Substitutions in a minibinder against a Sphingomonas globin

The target was a globin domain-containing protein from Sphingomonas, and the site was a helical surface with neighbouring charged and nonpolar patches. All structures and binding effects described here were computed, not measured.

Target sequence: MTPRQIDLVRDSFVHILFAADEASTIFYDRLFALAPESRALFTNDRTVQGRLFMQTLAKIVTGLTAFEAMRPELRALGRRHVAYGAKDHHYAIIGDALRHVVAQFAGADFDPDTDRAWQDAYGLVAQVMIEASHEPHE

Starting binder, 68 residues: QSLADQIKFNRNMVDFLEDALERIEKKIEAAGGSDEELKELYDKIKKFLGKKEAKYKKLKKELKKEKQ

The predicted pose of the binder on its target:
């Protein structure tokens, strides 16, 4: 990601930061519309699940300026998702749901460059998680 | 979450909010000071930044106690 792309992601995320409950609701509604079977992967009550989503998203977005420092935590997250039953194709659906939420709250600020910046940011995160999920460490 | 991980996240959030305030302030100036939605957003960010700065200081104090 370029410094400009990092700025685009971080600036558009501000719109979500103060609408966390609404953003999480829209995210899960979109996710479950695209992948109804994924409901079984989320066993927490809706409020707890929304807070976990927003906390994780905030950690990733605020840490984009030092991505390599996040790598160990993202690898651990990827390994945990195997235990949940998450498959590689679920990552594409999650990426779509995230872009849907950002588009909803950023409005006119969600231009093509911002959309690409989110795709690239998510691609980096998903790549680290998927790679860790396939490592033969047992 | 470890104390060190909490400090890292809160420092990253403080830095993020400071950068956001700077960018929004420039947008308000470019609009001649008349964009009420940007002003409201600025105030929300500033309030949240104050909370995160206080939490960061509290966490740093706790870490100092662990080091003796």
């Amino acid at each position: 990601m370029t410094p400009r792309q990092i700025d685009l992601v971080r600036d558009s995320f501000v719109h979500i930061l103060f609408a966390a409950d609404e953003a999480s609701t829209i995210f899960y509604d979109r996710l479950f519309a695209l992948a109804p079977e994924s409901r079984a992967l989320f066993t927490n009550d809706r409020t707890v699940q929304g807070r976990l989503f927003m906390q994780t998203l905030a950690k990733i977005v605020t840490g984009l300026t030092a991505f390599e420092a996040m790598r160990p935590e993202l690898r651990a997250l990827g390994r945990r998702h195997v235990a949940y039953g998450a498959k590689d194709h679920h990552y594409a659906i999650i990426g779509d749901a995230l872009r849907h939420v950002v588009a909803q709250f950023a409005g006119a600020d969600f231009d093509p460059d911002t959309d690409r910046a989110w795709q690239d940011a998510y691609g980096l995160v998903a790549q680290v998680m998927i790679e860790a999920s396939h490592e033969p460490h047992e | 979450q470890s104390l060190a991980d909490q400090i890292k996240f809160n420092r990253n959030m403080v830095d993020f909010l400071e950068d956001a305030l700077e960018r929004i302030e420039k947008k308000i100036e470019a609009a001649g000071g008349s964009d009420e939605e940007l002003k409201e957003l600025y105030d929300k960010i500033k309030k949240f930044l104050g909370k995160k700065e206080a939490k960061y200081k509290k966490l740093k104090k706790e870490l100092k106690k662990e080091k003796q």

The target's Asp7, Arg10 and Asp11 formed the charged patch, beside nonpolar Phe13, Val14, Leu17 and Phe18. His15, Gln55, Ala58, Lys59 and Thr62 completed the site. The binder's first helix ran from the target's Lys59 and Thr62 to the charged patch, while its second covered Val14, Leu17 and Phe18. Every substitution below was in the binder.

1. Met13 to Leu. This substitution would probably compromise binding relative to the starting design. Met13, on the first helix, had rested against the target's Thr62, which leucine only grazed. A shorter, branched side chain may have lacked the necessary reach, and methionine stayed.

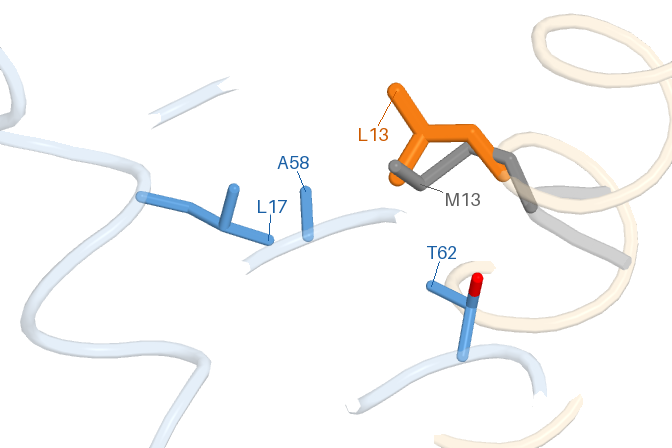
Met13 to Leu near the target's Leu17, Ala58 and Thr62, with the old side chain gray, the new one orange and target residues blue. Here and below, any dashes link polar atoms that lie close in one sampled model; the discussion ignores those that don't recur across predictions.

2. Phe16 to Met, Ala20 to Tyr and Phe48 to Tyr. This mutant was predicted to perform on par with the starting design. On the first helix, Met16 kept the target's Arg10, Phe13 and Thr62 but lost Val14, while Tyr20 lay against Asp11 and Val14, where alanine had hardly reached. On the second, Tyr48 held the target's Phe18 but released Leu17. Gains and losses may have cancelled, and none of the substitutions was kept.

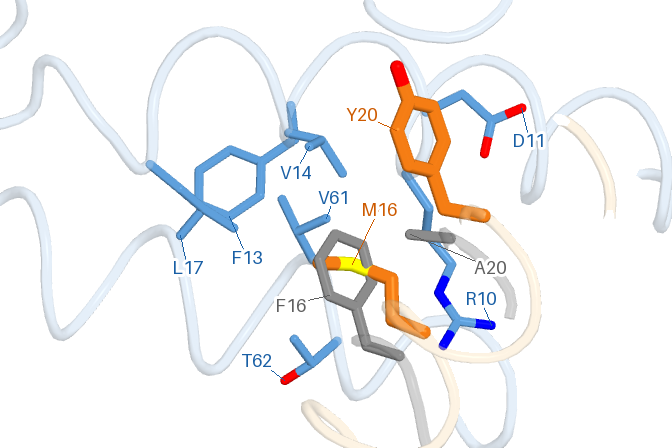
Phe16 to Met and Ala20 to Tyr, with target residues including Arg10, Asp11, Phe13 and Val14.

3. Lys44 to Arg. Predicted affinity was similar to that of the starting design. Both long, positive side chains lay against the target's Phe18 from the second helix, apparently doing the same job. Lysine was retained.

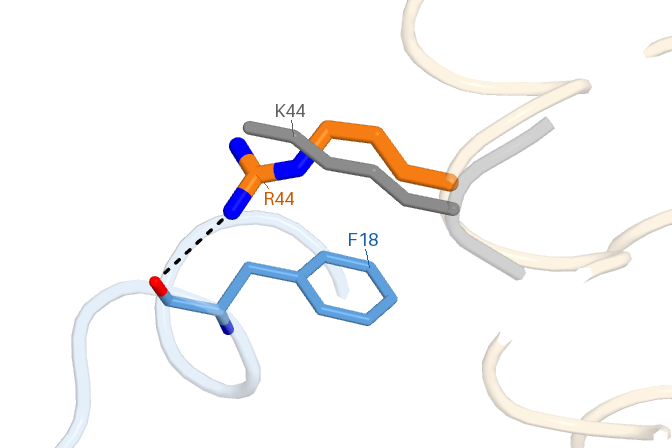
Lys44 to Arg beside the target's Phe18.

4. Phe16 to Met, Leu17 to Phe and Ile45 to Leu. Modelled with the target, this mutant seemed a far weaker binder and was dropped. Met16 again lost the target's Val14. The binder's new Phe17 pressed against the target's Val14 and Leu17, and Leu45 kept isoleucine's partners, Val14 and Phe18. The contacts did not explain so large a decline, though the added ring or the altered branching might have fitted poorly.

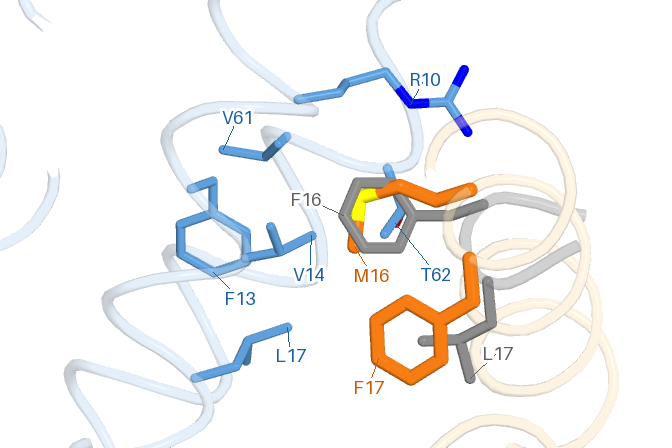
Phe16 to Met and Leu17 to Phe, with target residues including Phe13, Val14 and Leu17.

5. Ala20 to Val. Predicted binding was greatly enhanced. Alanine had only brushed the target's Val14, whereas valine sat against both Val14 and Asp11. Its compact nonpolar branch probably filled a gap where the charged and nonpolar patches met. The binder's Leu41 also shifted from the target's Val14 to His15. This mutant became the best design so far.

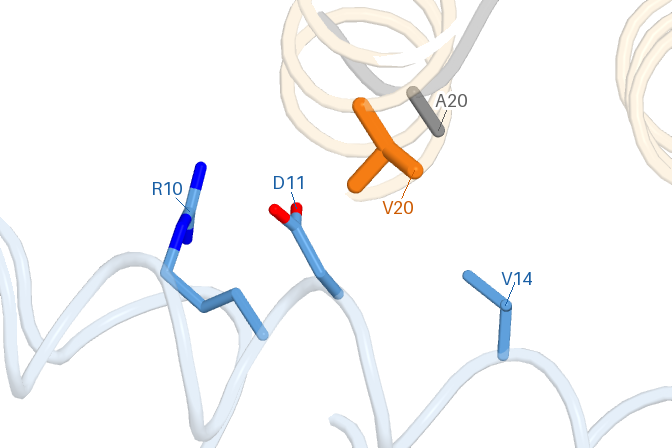
Ala20 to Val beside the target's Arg10, Asp11 and Val14.

6. Lys44 to Arg, now alongside Val20. Calculations estimated that the substitution did not change binding. Arginine again took over lysine's contact with the target's Phe18, with no evident advantage, and was not kept.

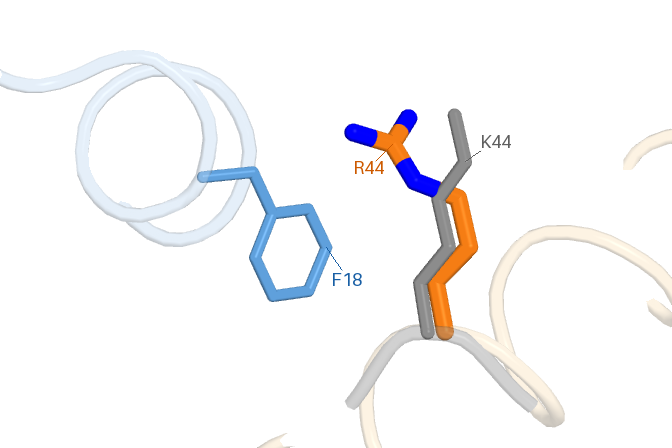
Lys44 to Arg next to the target's Phe18.

7. Lys39 to Leu, Lys44 to Arg and Phe48 to Leu. Together, these would probably improve on the best design so far. Leu48 met both Leu17 and Phe18 of the target, where phenylalanine in the Val20 design had met only Phe18, and the binder's Leu41 also gained Phe18. Arg44 stayed on that ring, while position 39 had no lasting contact in either form. A closer nonpolar fit at 48 was plausible, but that substitution was never tested alone. All three were carried forward in the new best design so far.

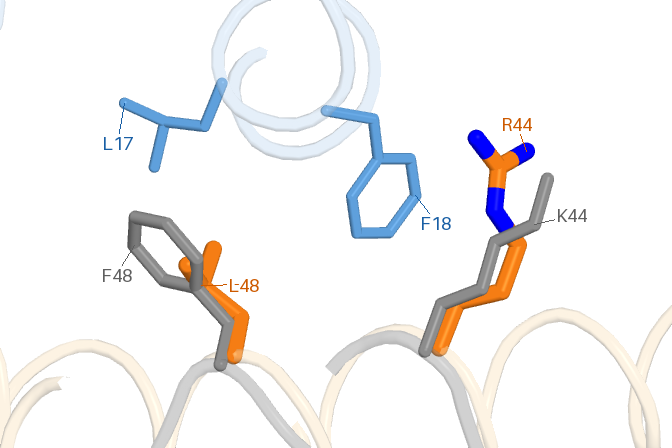
Phe48 to Leu and Lys44 to Arg beside the target's Leu17 and Phe18.

8. Phe9 to Leu, Asn10 to Ala and Ile45 to Val. In the predictions, this mutant performed on par with the best design so far and was set aside. Phe9, early in the first helix, had spanned the target's Gln55, Ala58 and Lys59; leucine kept only Lys59. Val45 preserved contact with the target's Val14 and Phe18, and the binder's position 10 remained outside the interface. The ring's wider coverage seemed dispensable in this combination.

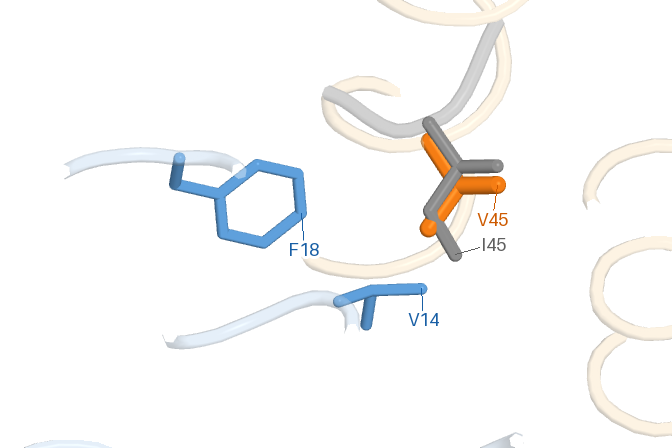
Ile45 to Val beside the target's Val14 and Phe18.

9. Leu63 to Tyr. Computed affinity was similar to that of the best design so far. Neither residue, late in the second helix, engaged the target consistently, so the aromatic ring presumably had little to offer. Leucine stayed.

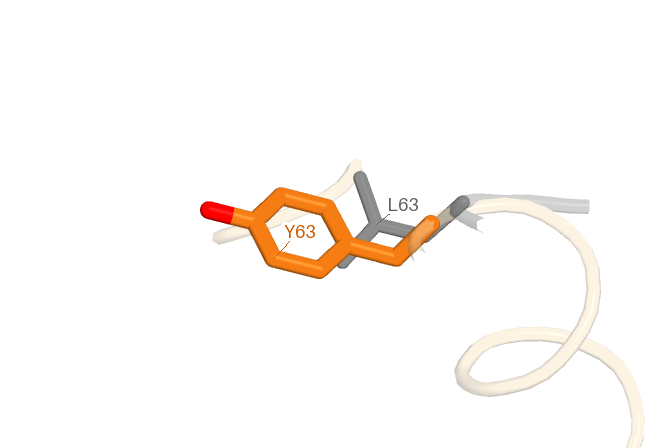
Leu63 to Tyr, with no target residue close enough to be drawn.

10. Arg23 to Lys. The modelled mutant appeared a much weaker binder than the best design so far. Lysine kept the salt bridges to the target's Asp7 and Asp11, but no longer lay snugly against Asp7. Elsewhere, the binder's Met13 lost the target's Leu17 and its Phe16 lost Val14, despite some new contacts. Arginine's broad, flat guanidinium group may have seated the first helix in a way that charge alone could not. Arg23 was retained.

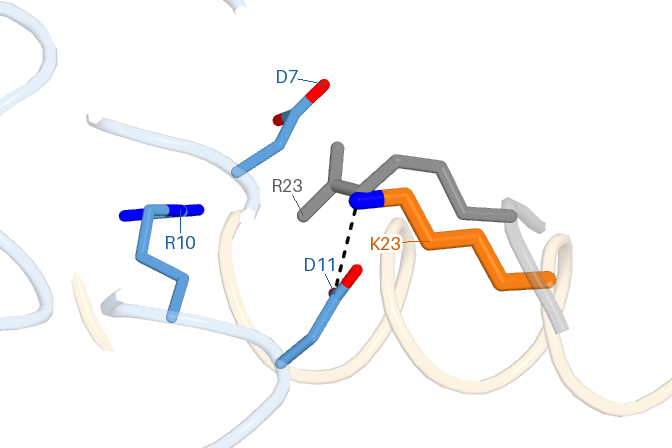
Arg23 to Lys beside the target's Asp7, Arg10 and Asp11.

11. Met13 to Ile, Phe16 to Thr and Lys65 to Arg. Predicted binding was diminished, and the mutant was discarded. Met13 had reached the target's Leu17 in the best design so far, but isoleucine only skimmed Ala58 and Thr62. Thr16 kept the target's Arg10 and Thr62 while giving up Phe13 and Val14, and position 65 stayed clear of the interface. The result echoed the first mutant, though it could not be assigned to position 13 alone.

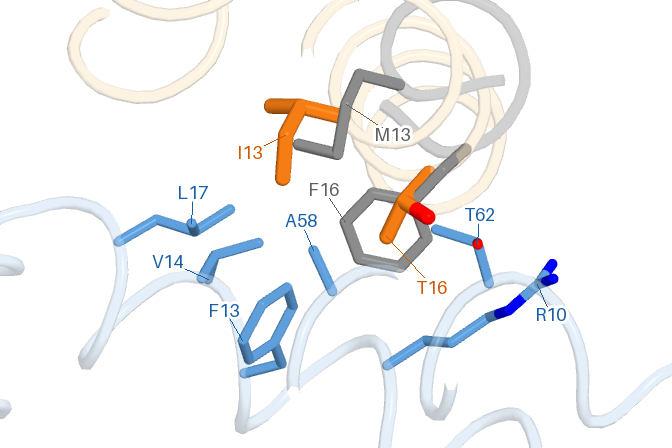
Phe16 to Thr and Met13 to Ile, with target residues including Phe13, Val14, Leu17 and Thr62.

12. Ile45 to Val. Modelling estimated that this left binding unchanged. Valine still met the target's Val14 and Phe18, suggesting that isoleucine's extra carbon contributed little. The best design so far kept Ile45.

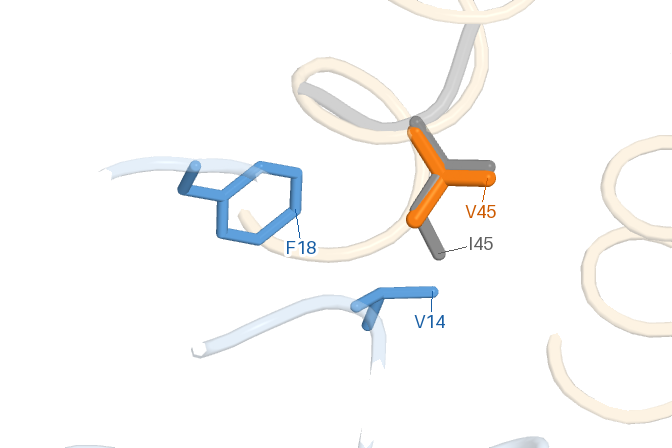
Ile45 to Val next to the target's Val14 and Phe18.

13. Phe16 to Thr, Ile45 to Val and Lys64 to Asp. These substitutions would probably leave binding about the same, and they were not adopted. Thr16 again lost the target's Phe13 and Val14, and the binder's Asp19 lost its salt bridge to Arg10. Val45 held its contacts, and position 64 had none to speak of. Meanwhile the binder's Met13 gained the target's Thr62 and its Val20 gained Arg10, perhaps compensating. This tolerance of Thr16 made Ile13 the likelier liability in mutant 11.

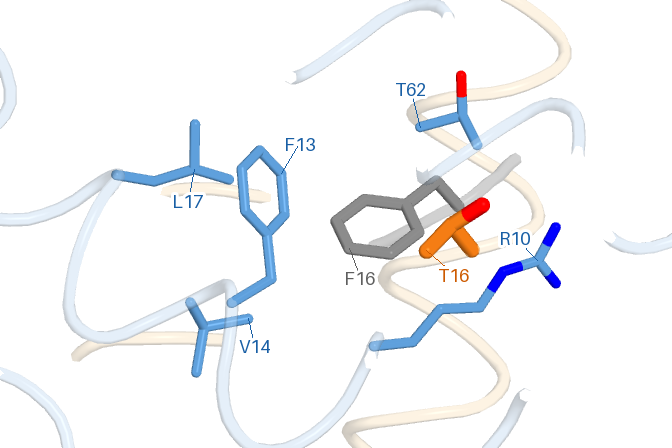
Phe16 to Thr, with the target's Arg10, Phe13, Val14, Leu17 and Thr62.

14. Asn12 to Asp. The mutant was predicted to perform on par with the best design so far. Asn12, on the first helix, had touched the target's Thr62 in the starting design but no longer did so reliably. Aspartate found no partner either, and was not kept.

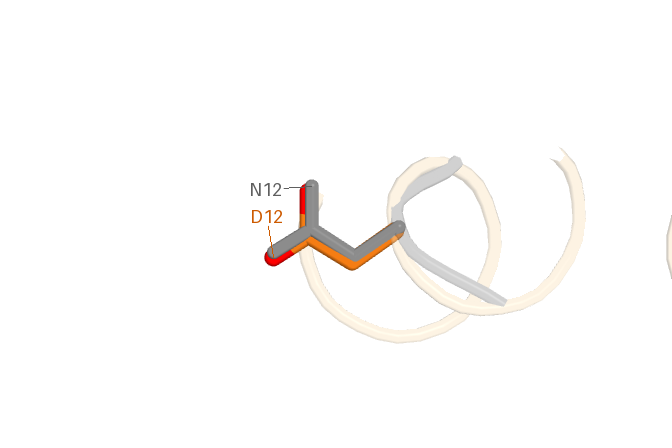
Asn12 to Asp, with no target residue near enough to be drawn.

15. Phe9 to His, Phe16 to Tyr and Leu48 to Pro. Predicted affinity was lower, and the mutant was dropped. Tyr16 added hydrogen bonds to the target's backbone at Arg10 and Val14, but His9 only grazed Lys59 and Pro48 lost the target's Leu17. The binder's Val20 and Leu41 also released Val14 and Phe18, respectively. Lost nonpolar contact, and proline's tendency to distort helices, may have outweighed the new bonds.

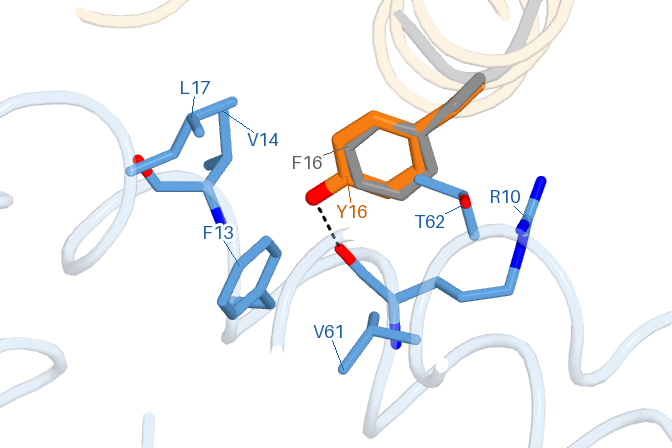
Phe16 to Tyr, with target residues including Arg10, Phe13, Val14 and Thr62.

16. Leu17 to Ala, Val20 to Arg and Leu48 to Phe. In the modelled complex, this mutant seemed weaker than the best design so far and was not kept. Arg20 formed salt bridges with the target's Asp7 and Asp11 but brought its positive charge close to Arg10. Ala17 lost a faint contact with the target's Val14, and Phe48 kept the target's Leu17 but lost Phe18. Repulsion or a poorer nonpolar fit could have offset the added salt bridges; neither was isolated.

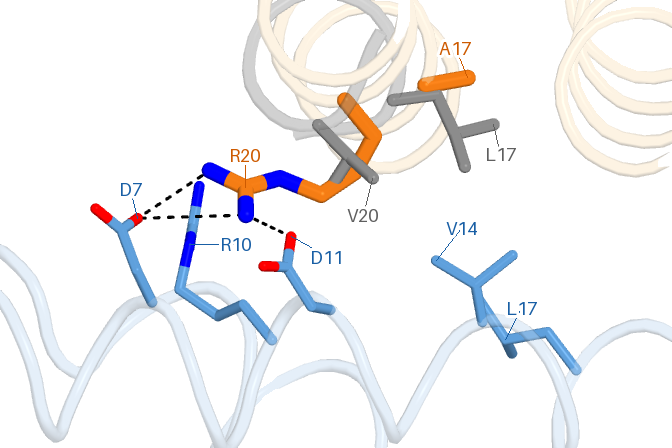
Val20 to Arg and Leu17 to Ala, with target residues including Asp7, Arg10, Asp11 and Val14.

17. Phe16 to Thr, Ile45 to Thr and Lys57 to Ala. Predicted binding was preserved, and the best design so far stood. Thr16 repeated the losses seen in mutant 13, including the binder's Asp19 salt bridge, while Met13 and Val20 again gained the target's Thr62 and Arg10. Polar Thr45 only brushed the target's Val14 and Phe18, and position 57 lay outside the interface. Close contact at 45 did not appear essential here.

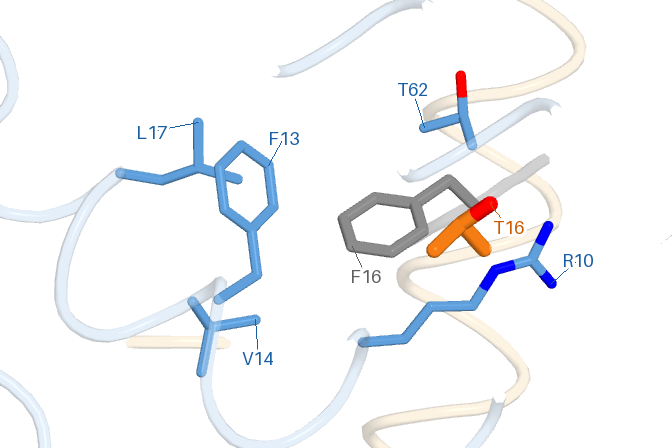
Phe16 to Thr near the target's Arg10, Phe13, Val14, Leu17 and Thr62.

The best design overall was mutant 7, carrying Ala20 to Val, Lys39 to Leu, Lys44 to Arg and Phe48 to Leu. It was predicted to bind far better than the starting design, with a confidently modelled interface.

Final sequence: QSLADQIKFNRNMVDFLEDVLERIEKKIEAAGGSDEELLELYDRIKKLLGKKEAKYKKLKKELKKEKQ

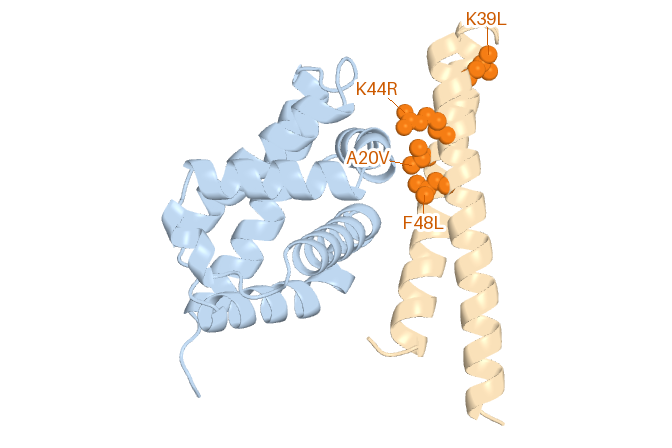
The final complex, with the target pale blue, the binder pale orange and side chains that differ from the start as orange spheres.

For this target, the predictions favored a compact nonpolar valine at binder position 20, against the target's Asp11 and Val14; arginine at 23, paired with Asp7 and Asp11; and flexible methionine at 13, reaching Leu17 or Thr62. They favored covering the target's Phe18 with leucine at 41, lysine or arginine at 44, isoleucine or valine at 45 and, less certainly, leucine at 48. The binder's Phe9 and Phe16 made broad contacts, although leucine and threonine, respectively, were tolerated in some combinations. The predictions argued most directly against lysine at 23 and leucine at 13. Ile13, Phe17, Arg20, Leu45 and Pro48 were among the binder residues seen only in weaker combinations, which warranted caution without establishing individual blame.